User: The target is a cupin from Burkholderiales.

Target sequence: MSHFSFARSASLVALAMIPMASWAIHGAEGVEWGAPPPVLAKGAKFAVLLGDPNQPGPYVVRLSVPAGYRVLPHWHSQAENVTVISGTVMIGMGDKWDSKALKVQKAGSFGSIPAKTNHFAMFKVPTVIQIHGEGPFDLNYVDPADDPQKAYK

Starting minibinder: MTLEELVREARKYINEPGAPEFDALLRQIYDAIEAQGDNAEETYDSLLGAMMEPGFTFAEWVEEQQ

Here is the predicted structure of the unmutated complex.
């Protein structure tokens, strides 16, 4: 003859429901767009999703740009991790603009550009990219004359 | 407008990519390529990249498409 005792059925339900963590996810429509850093040419919009890109520490930002927008040859003091959220970016490596060096990166693409590595970009269509890394997120043009802040002499 | 004429107009705005005129010209360039029955996406990518070059000429670009 088998004997069974029922002792602990309630605890399984309680454990499954207790550790409720909540988190917020930024949807595309919930991003707060503002002015880009002045080192970027007109036409861009910029959003900070995490941290402060002007300070040391982890950051996440987004850049929204029109078709034909360019970022001329430049480098960053820190590695730059780029995710294409929507649209298409074309990225080239080197210290001079060369359309034959551009490589197409569609939505969903990810790339990491090492610190102090010269590169340039052009956006084929209206594009949103997400950039994350360790701050500061600076932008240093290979040719100082390309800096829009220096267009006035 | 012909494709060459559209490109000439668009190049006036290559330093103003946020301008509505530039966006409109780029759309017209794509439509003109597509209407000619070419491989529109590849042709447009090539032209968009090339017309940003300081030494760009339309004639040389056309020659390279052969």
């Amino acid at each position: 003859m088998s004997h069974f005792s029922f002792a602990r059925s309630a605890s399984l339900v309680a454990l499954a429901m207790i550790p409720m963590a909540s988190w917020a996810i930024h949807g595309a429509e919930g991003v707060e767009w503002g002015a880009p850093p002045p080192v970027l040419a007109k036409g861009a919009k910029f959003a900070v999703l995490l941290g402060d890109p002007n300070q040391p520490g982890p950051y996440v930002v987004r850049l929204s740009v029109p078709a034909g927008y360019r970022v001329l040859p430049h480098w960053h003091s820190q590695a730059e991790n780029v995710t294409v959220i929507s649209g298409t970016v074309m990225i080239g490596m080197g210290d001079k603009w060369d359309s034959k060096a551009l490589k197409v990166q569609k939505a969903g693409s990810f790339g990491s550009i090492p610190a102090k590595t010269n590169h340039f970009a052009m956006f084929k269509v209206p594009t949103v990219i997400q950039i994350h890394g360790e701050g500061p997120f600076d932008l240093n043009y290979v040719d100082p004359a390309d800096d829009p802040q220096k267009a006035y002499k | 407008m012909t494709l060459e004429e559209l490109v000439r107009e668009a190049r006036k705005y290559i330093n103003e990519p946020g301008a509505p005129e530039f966006d409109a010209l780029l759309r017209q360039i794509y439509d003109a390529i597509e209407a000619q029955g070419d491989n529109a996406e590849e042709t447009y990518d090539s032209l968009l990249g090339a017309m940003m070059e300081p030494g760009f000429t339309f004639a040389e670009w056309v020659e390279e498409q052969q």

Every structure and outcome here reflects a computed view of the interface, not a laboratory measurement.

What does L48→K/A50→S do in the binder?

Expert: L48→K/A50→S ranks worse than the starting design, which remains the parent. It replaces two nonpolar side chains in helix 3 with a charged one and a polar one. Neither design is placed reliably on the target, so contacts cannot explain the difference.

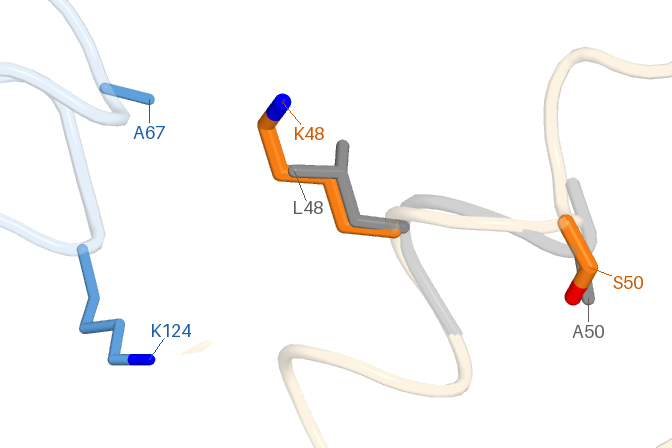
L48→K/A50→S near target A67 and K124, with old side chains in gray, new ones in orange and target residues in blue. Dashes in these pictures mark polar contacts in a single prediction; only those that persist from model to model count as bonds in the text.

User: What about E41→L, in the same helix?

Expert: The predicted effect is negative, and E41 stays. Leucine swaps a negative charge for a hydrophobic group, but the binder's position is uncertain before and after, leaving the cause open.

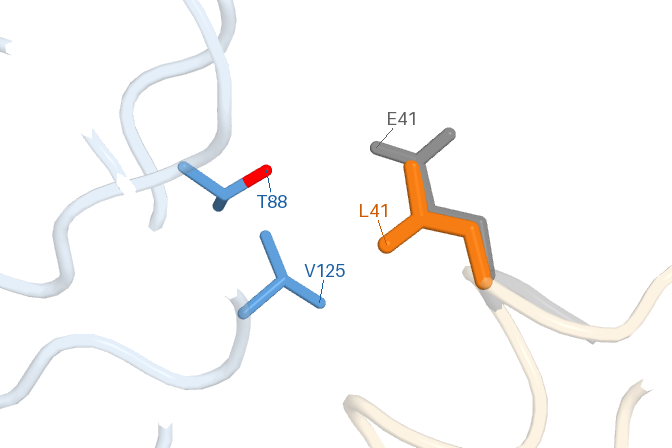
E41→L with target T88 and V125.

User: How does I14→V fare?

Expert: Predicted binding is essentially unchanged, so the parent is kept. Valine shortens this loop side chain by one carbon, and there is still no dependable binding arrangement to interpret.

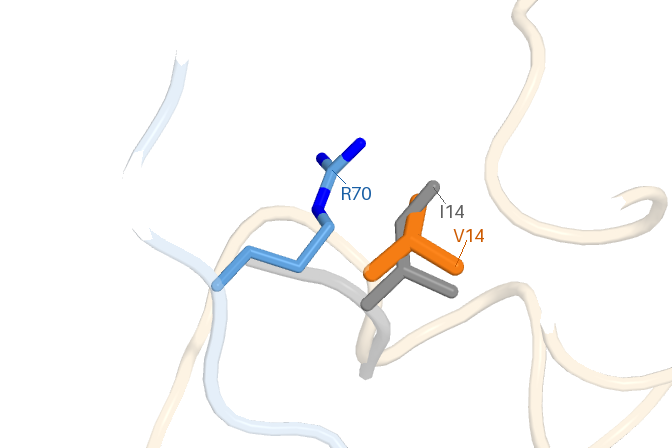
I14→V beside target R70.

User: And D45→Q?

Expert: This variant ranks worse and is set aside. A longer, neutral amide replaces an acid in helix 3, but with neither design settled on the target, no particular contact can be blamed.

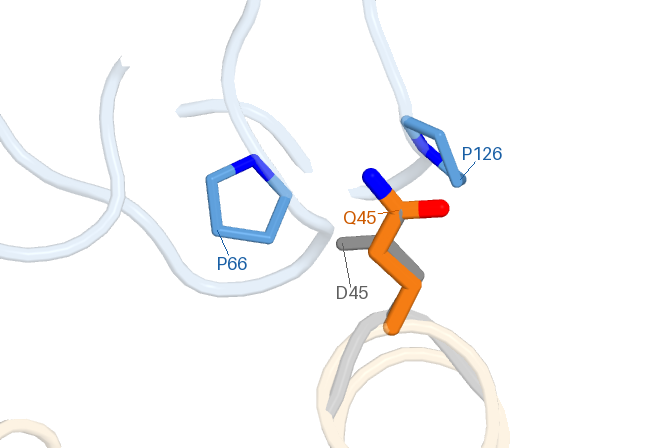
D45→Q with target P66 and P126.

User: What happens with F22→Y?

Expert: Predicted binding is far stronger, and this variant becomes the parent. The binder now takes a well-defined position, with Y22 in helix 2 resting against target G68. Glycine has no side chain, so a ring can approach its backbone closely. Tyrosine adds only a hydroxyl, which plausibly suits the polar backbone groups exposed there.

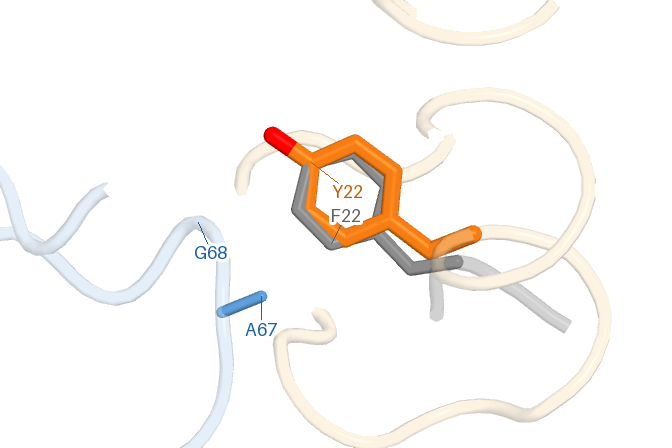
F22→Y beside target A67 and G68.

User: What does I14→V do in this parent?

Expert: Here predicted binding is reduced, so I14 stays. Isoleucine lies against target R70, whereas the valine variant has no reliable placement. The shorter side chain may cover too little of the arginine's hydrocarbon stem. A substitution that seems neutral without a defined interface can matter once there is one.

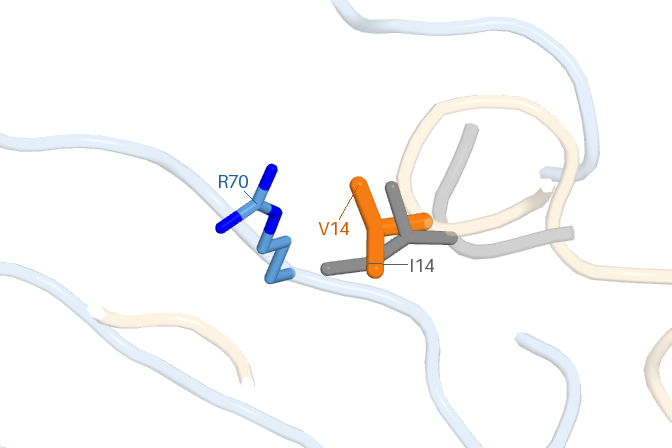
I14→V next to target R70.

User: How about L26→I?

Expert: It ranks far worse and is dropped. L26 in binder helix 2 sits against target A67, and with isoleucine the binding arrangement becomes uncertain. The two residues are equal in size, so shape is the likely issue: isoleucine branches closer to the backbone and may fit less well.

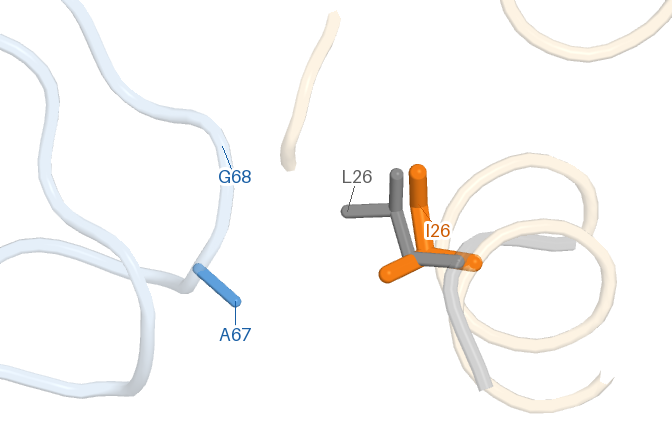
L26→I with target A67 and G68.

User: What comes of E41→D/E64→K?

Expert: The pair leaves predicted binding about the same and is not carried forward. Binder D41 keeps the salt bridge that E41 makes with target K124, suggesting that either acid can reach. In helix 4, E64 forms a salt bridge with target K100, while K64 only grazes that lysine. This bridge may be dispensable, although the two substitutions could also offset each other.

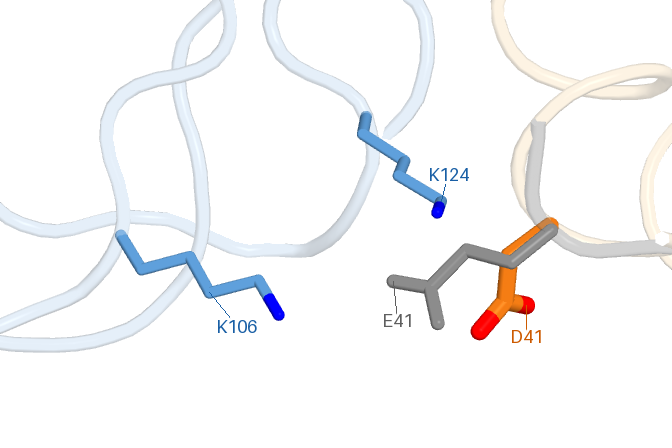
E41→D with target K106 and K124.

User: And L48→V?

Expert: Predicted binding is weaker, so the parent keeps L48. Leucine nestles among target M90, M122 and K124. With valine, the binder sits differently and this position meets target A67 instead. Valine probably lacks the reach to fill the patch formed by the methionines and the lysine's stem.

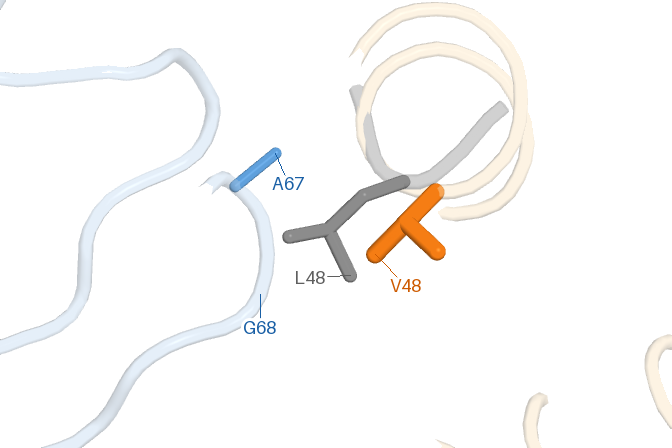
L48→V near target A67 and G68.

User: What does Y44→F change?

Expert: Its predicted effect is negative, and Y44 is retained in helix 3. Either ring lies against target K124. Elsewhere, binder E41 gains a salt bridge with target K106, while binder I14 loses its contact with target R70. Removing the hydroxyl may shift the binder, but the local contact does not explain the result.

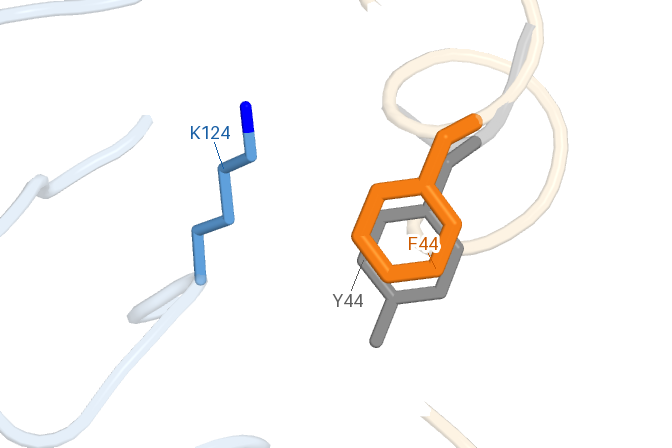
Y44→F beside target K124.

User: How does I14→L compare?

Expert: Predicted binding is improved, making this the new parent. Like isoleucine, leucine leans on target R70. Binder Y22 now hydrogen-bonds to the backbone of target G68, and binder M52 also meets that glycine. Meanwhile, binder Y44 loses its packing with target K124, and binder D45 and L48 lose theirs with target M90. Leucine's different branching may let the binder settle toward G68, a gain that appears to outweigh those losses.

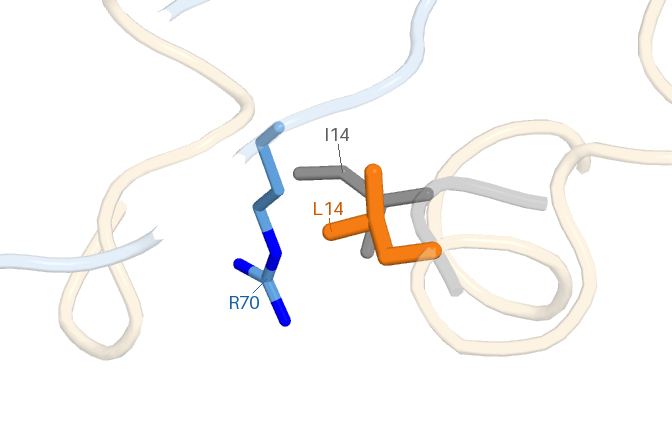
I14→L beside target R70.

User: What about P54→T?

Expert: The variant ranks far worse, so P54 stays. This loop proline contacts target L72, and with threonine the binder has no clear placement. Proline offers a nonpolar ring and a constrained backbone, and losing either could be responsible.

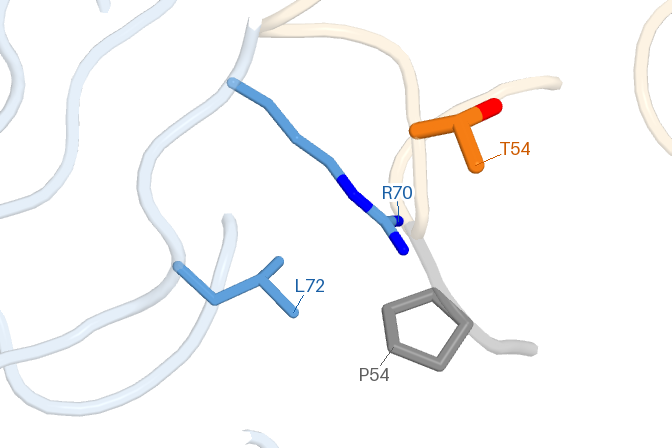
P54→T with target R70 and L72.

User: And L26→Q?

Expert: Predicted binding is sharply reduced, and the parent stands. L26 only brushes target A67 and G68 in this parent, yet glutamine leaves the complex poorly defined. So light a contact hardly explains the loss. Taken with the isoleucine result, it suggests that leucine's shape and nonpolar character both matter, perhaps partly for the binder's own fold.

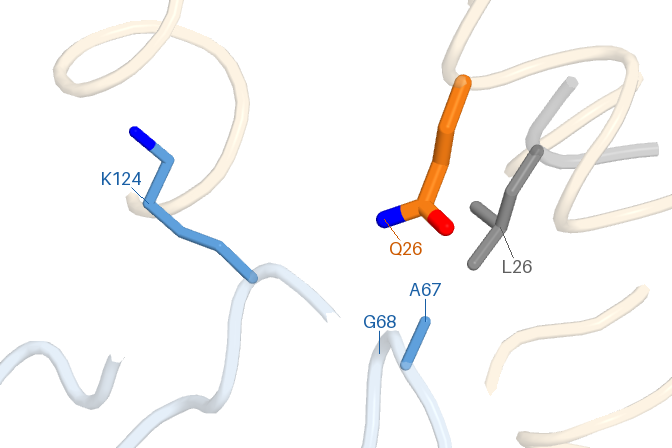
L26→Q with target A67, G68 and K124.

User: What is the effect of L14→H?

Expert: It ranks worse, so L14 remains. Leucine rests on target R70, but histidine finds no lasting partner. The hydrogen bonds from binder N15 to target R70 and from binder Y22 to target G68 disappear, as does binder M52's contact with G68. Binder Y44 regains target K124, and binder D45 and L48 regain target M90. This largely reverses the changes seen with leucine, suggesting that a polar ring holds the arginine's stem less well.

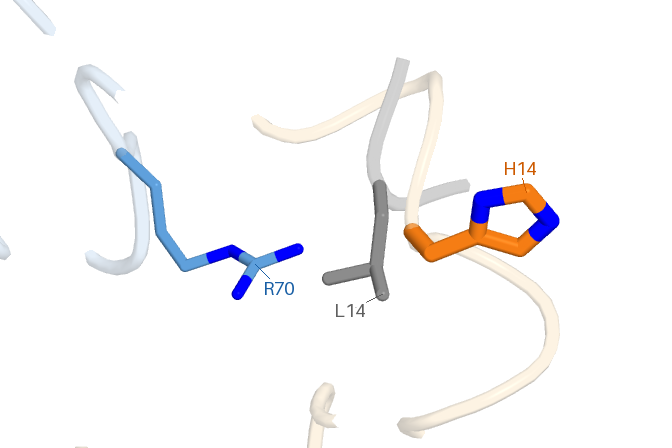
L14→H beside target R70.

User: How does A50→I/E53→D turn out?

Expert: The predicted effect is strongly negative, and neither substitution is kept. In the parent, A50 in helix 3 lightly touches target S99, and E53 in the following loop lies against target W97. The variant cannot be placed with confidence. Isoleucine might crowd the target loop, or aspartate might fall short of the tryptophan, but their effects cannot be separated.

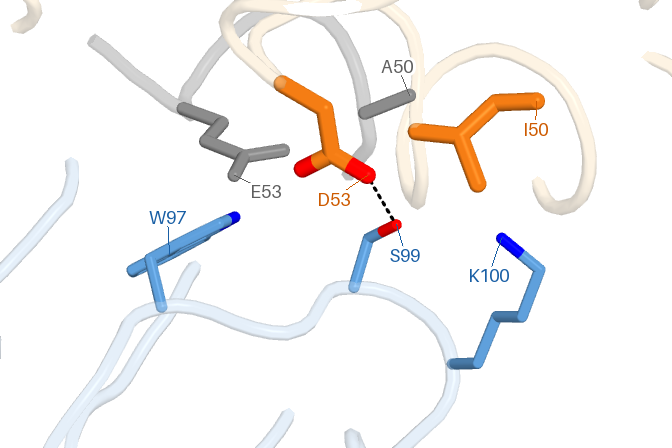
A50→I/E53→D with target W97, S99 and K100.

User: What does Y22→F do?

Expert: It makes predicted binding far weaker, so tyrosine stays. Y22 both covers target G68 and hydrogen-bonds to its backbone. Phenylalanine cannot make that bond, and the binder loses its defined position. The exchange has a large effect in both directions, which points to the hydroxyl as an anchor.

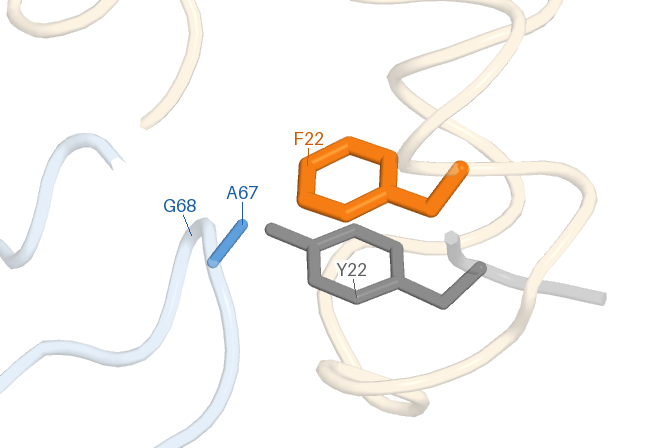
Y22→F beside target A67 and G68.

User: What about I33→V/D45→G?

Expert: This variant ranks better and becomes the parent. Position 33 in helix 2 makes no consistent target contact with either residue. Binder D45 packs against target K124 and forms a salt bridge with it, whereas G45 only skims target M122 and K124. However, binder E41 and Y44 now pack against that lysine, and Y44 hydrogen-bonds to its backbone. Glycine may make room for these neighbors, though V33 could contribute through the fold, and neither substitution is tested alone.

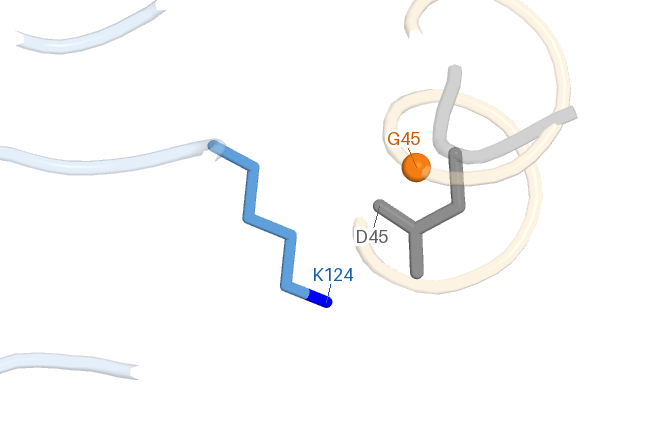
D45→G beside target K124.

User: And P17→G?

Expert: Predicted binding is greatly reduced, and P17 is kept. This loop proline sits against target Y69, while the glycine variant has no trustworthy placement. Proline rings pair well with aromatic side chains, so glycine probably removes a useful surface while also loosening the loop that carries binder L14 and N15.

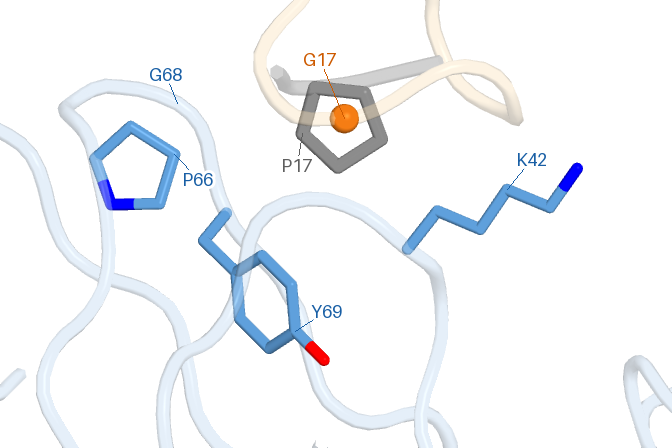
P17→G with target K42, P66, G68 and Y69.

User: Which design ranks best overall?

Expert: The one carrying I14→L/F22→Y/I33→V/D45→G. It ranks far better than the start, and its interface is predicted with confidence.

Final sequence: MTLEELVREARKYLNEPGAPEYDALLRQIYDAVEAQGDNAEETYGSLLGAMMEPGFTFAEWVEEQQ

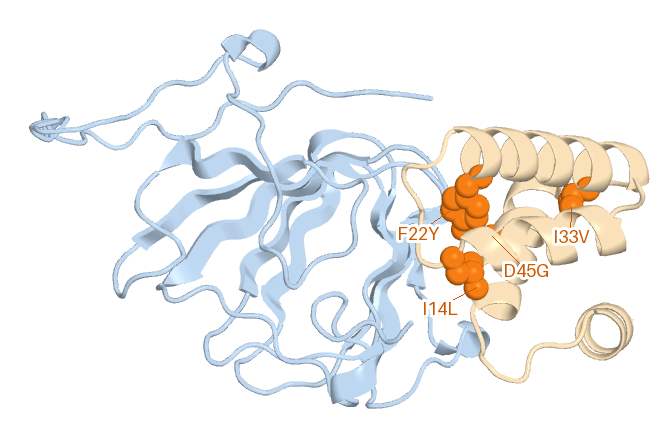
The whole final complex, with the target in pale blue, the binder in pale orange and side chains that differ from the start as orange spheres.

User: What does this target want from a binder?

Expert: Along target A67 to R70, the predictions favor close packing backed by hydrogen bonds. The clearest preference is tyrosine at binder position 22, with its ring and hydroxyl both engaging target G68. Around it, binder L26 meets target A67, P17 meets target Y69, and L14 lies on target R70, to which binder N15 and the backbone of M52 hydrogen-bond.

At target M122 and K124, they favor leucine at binder position 48, tyrosine at 44 to bond with the lysine's backbone, and an acid at 41 to pair with its charge. Glycine suits position 45, at least alongside V33.

Target W97 is met by the side chains of binder M52 and E53 and the backbone of G49, and E53 also hydrogen-bonds to target S99, though none of these binder residues is varied alone. Proline is preferred nearby at 54. The salt bridge from binder E64 to target K100 appears less important.

On the binder, the predictions argue against removing the hydroxyl at 22 or 44, replacing the prolines at 17 and 54, combining I50 with D53, or exchanging the leucines at 14, 26 and 48 for polar or β-branched side chains.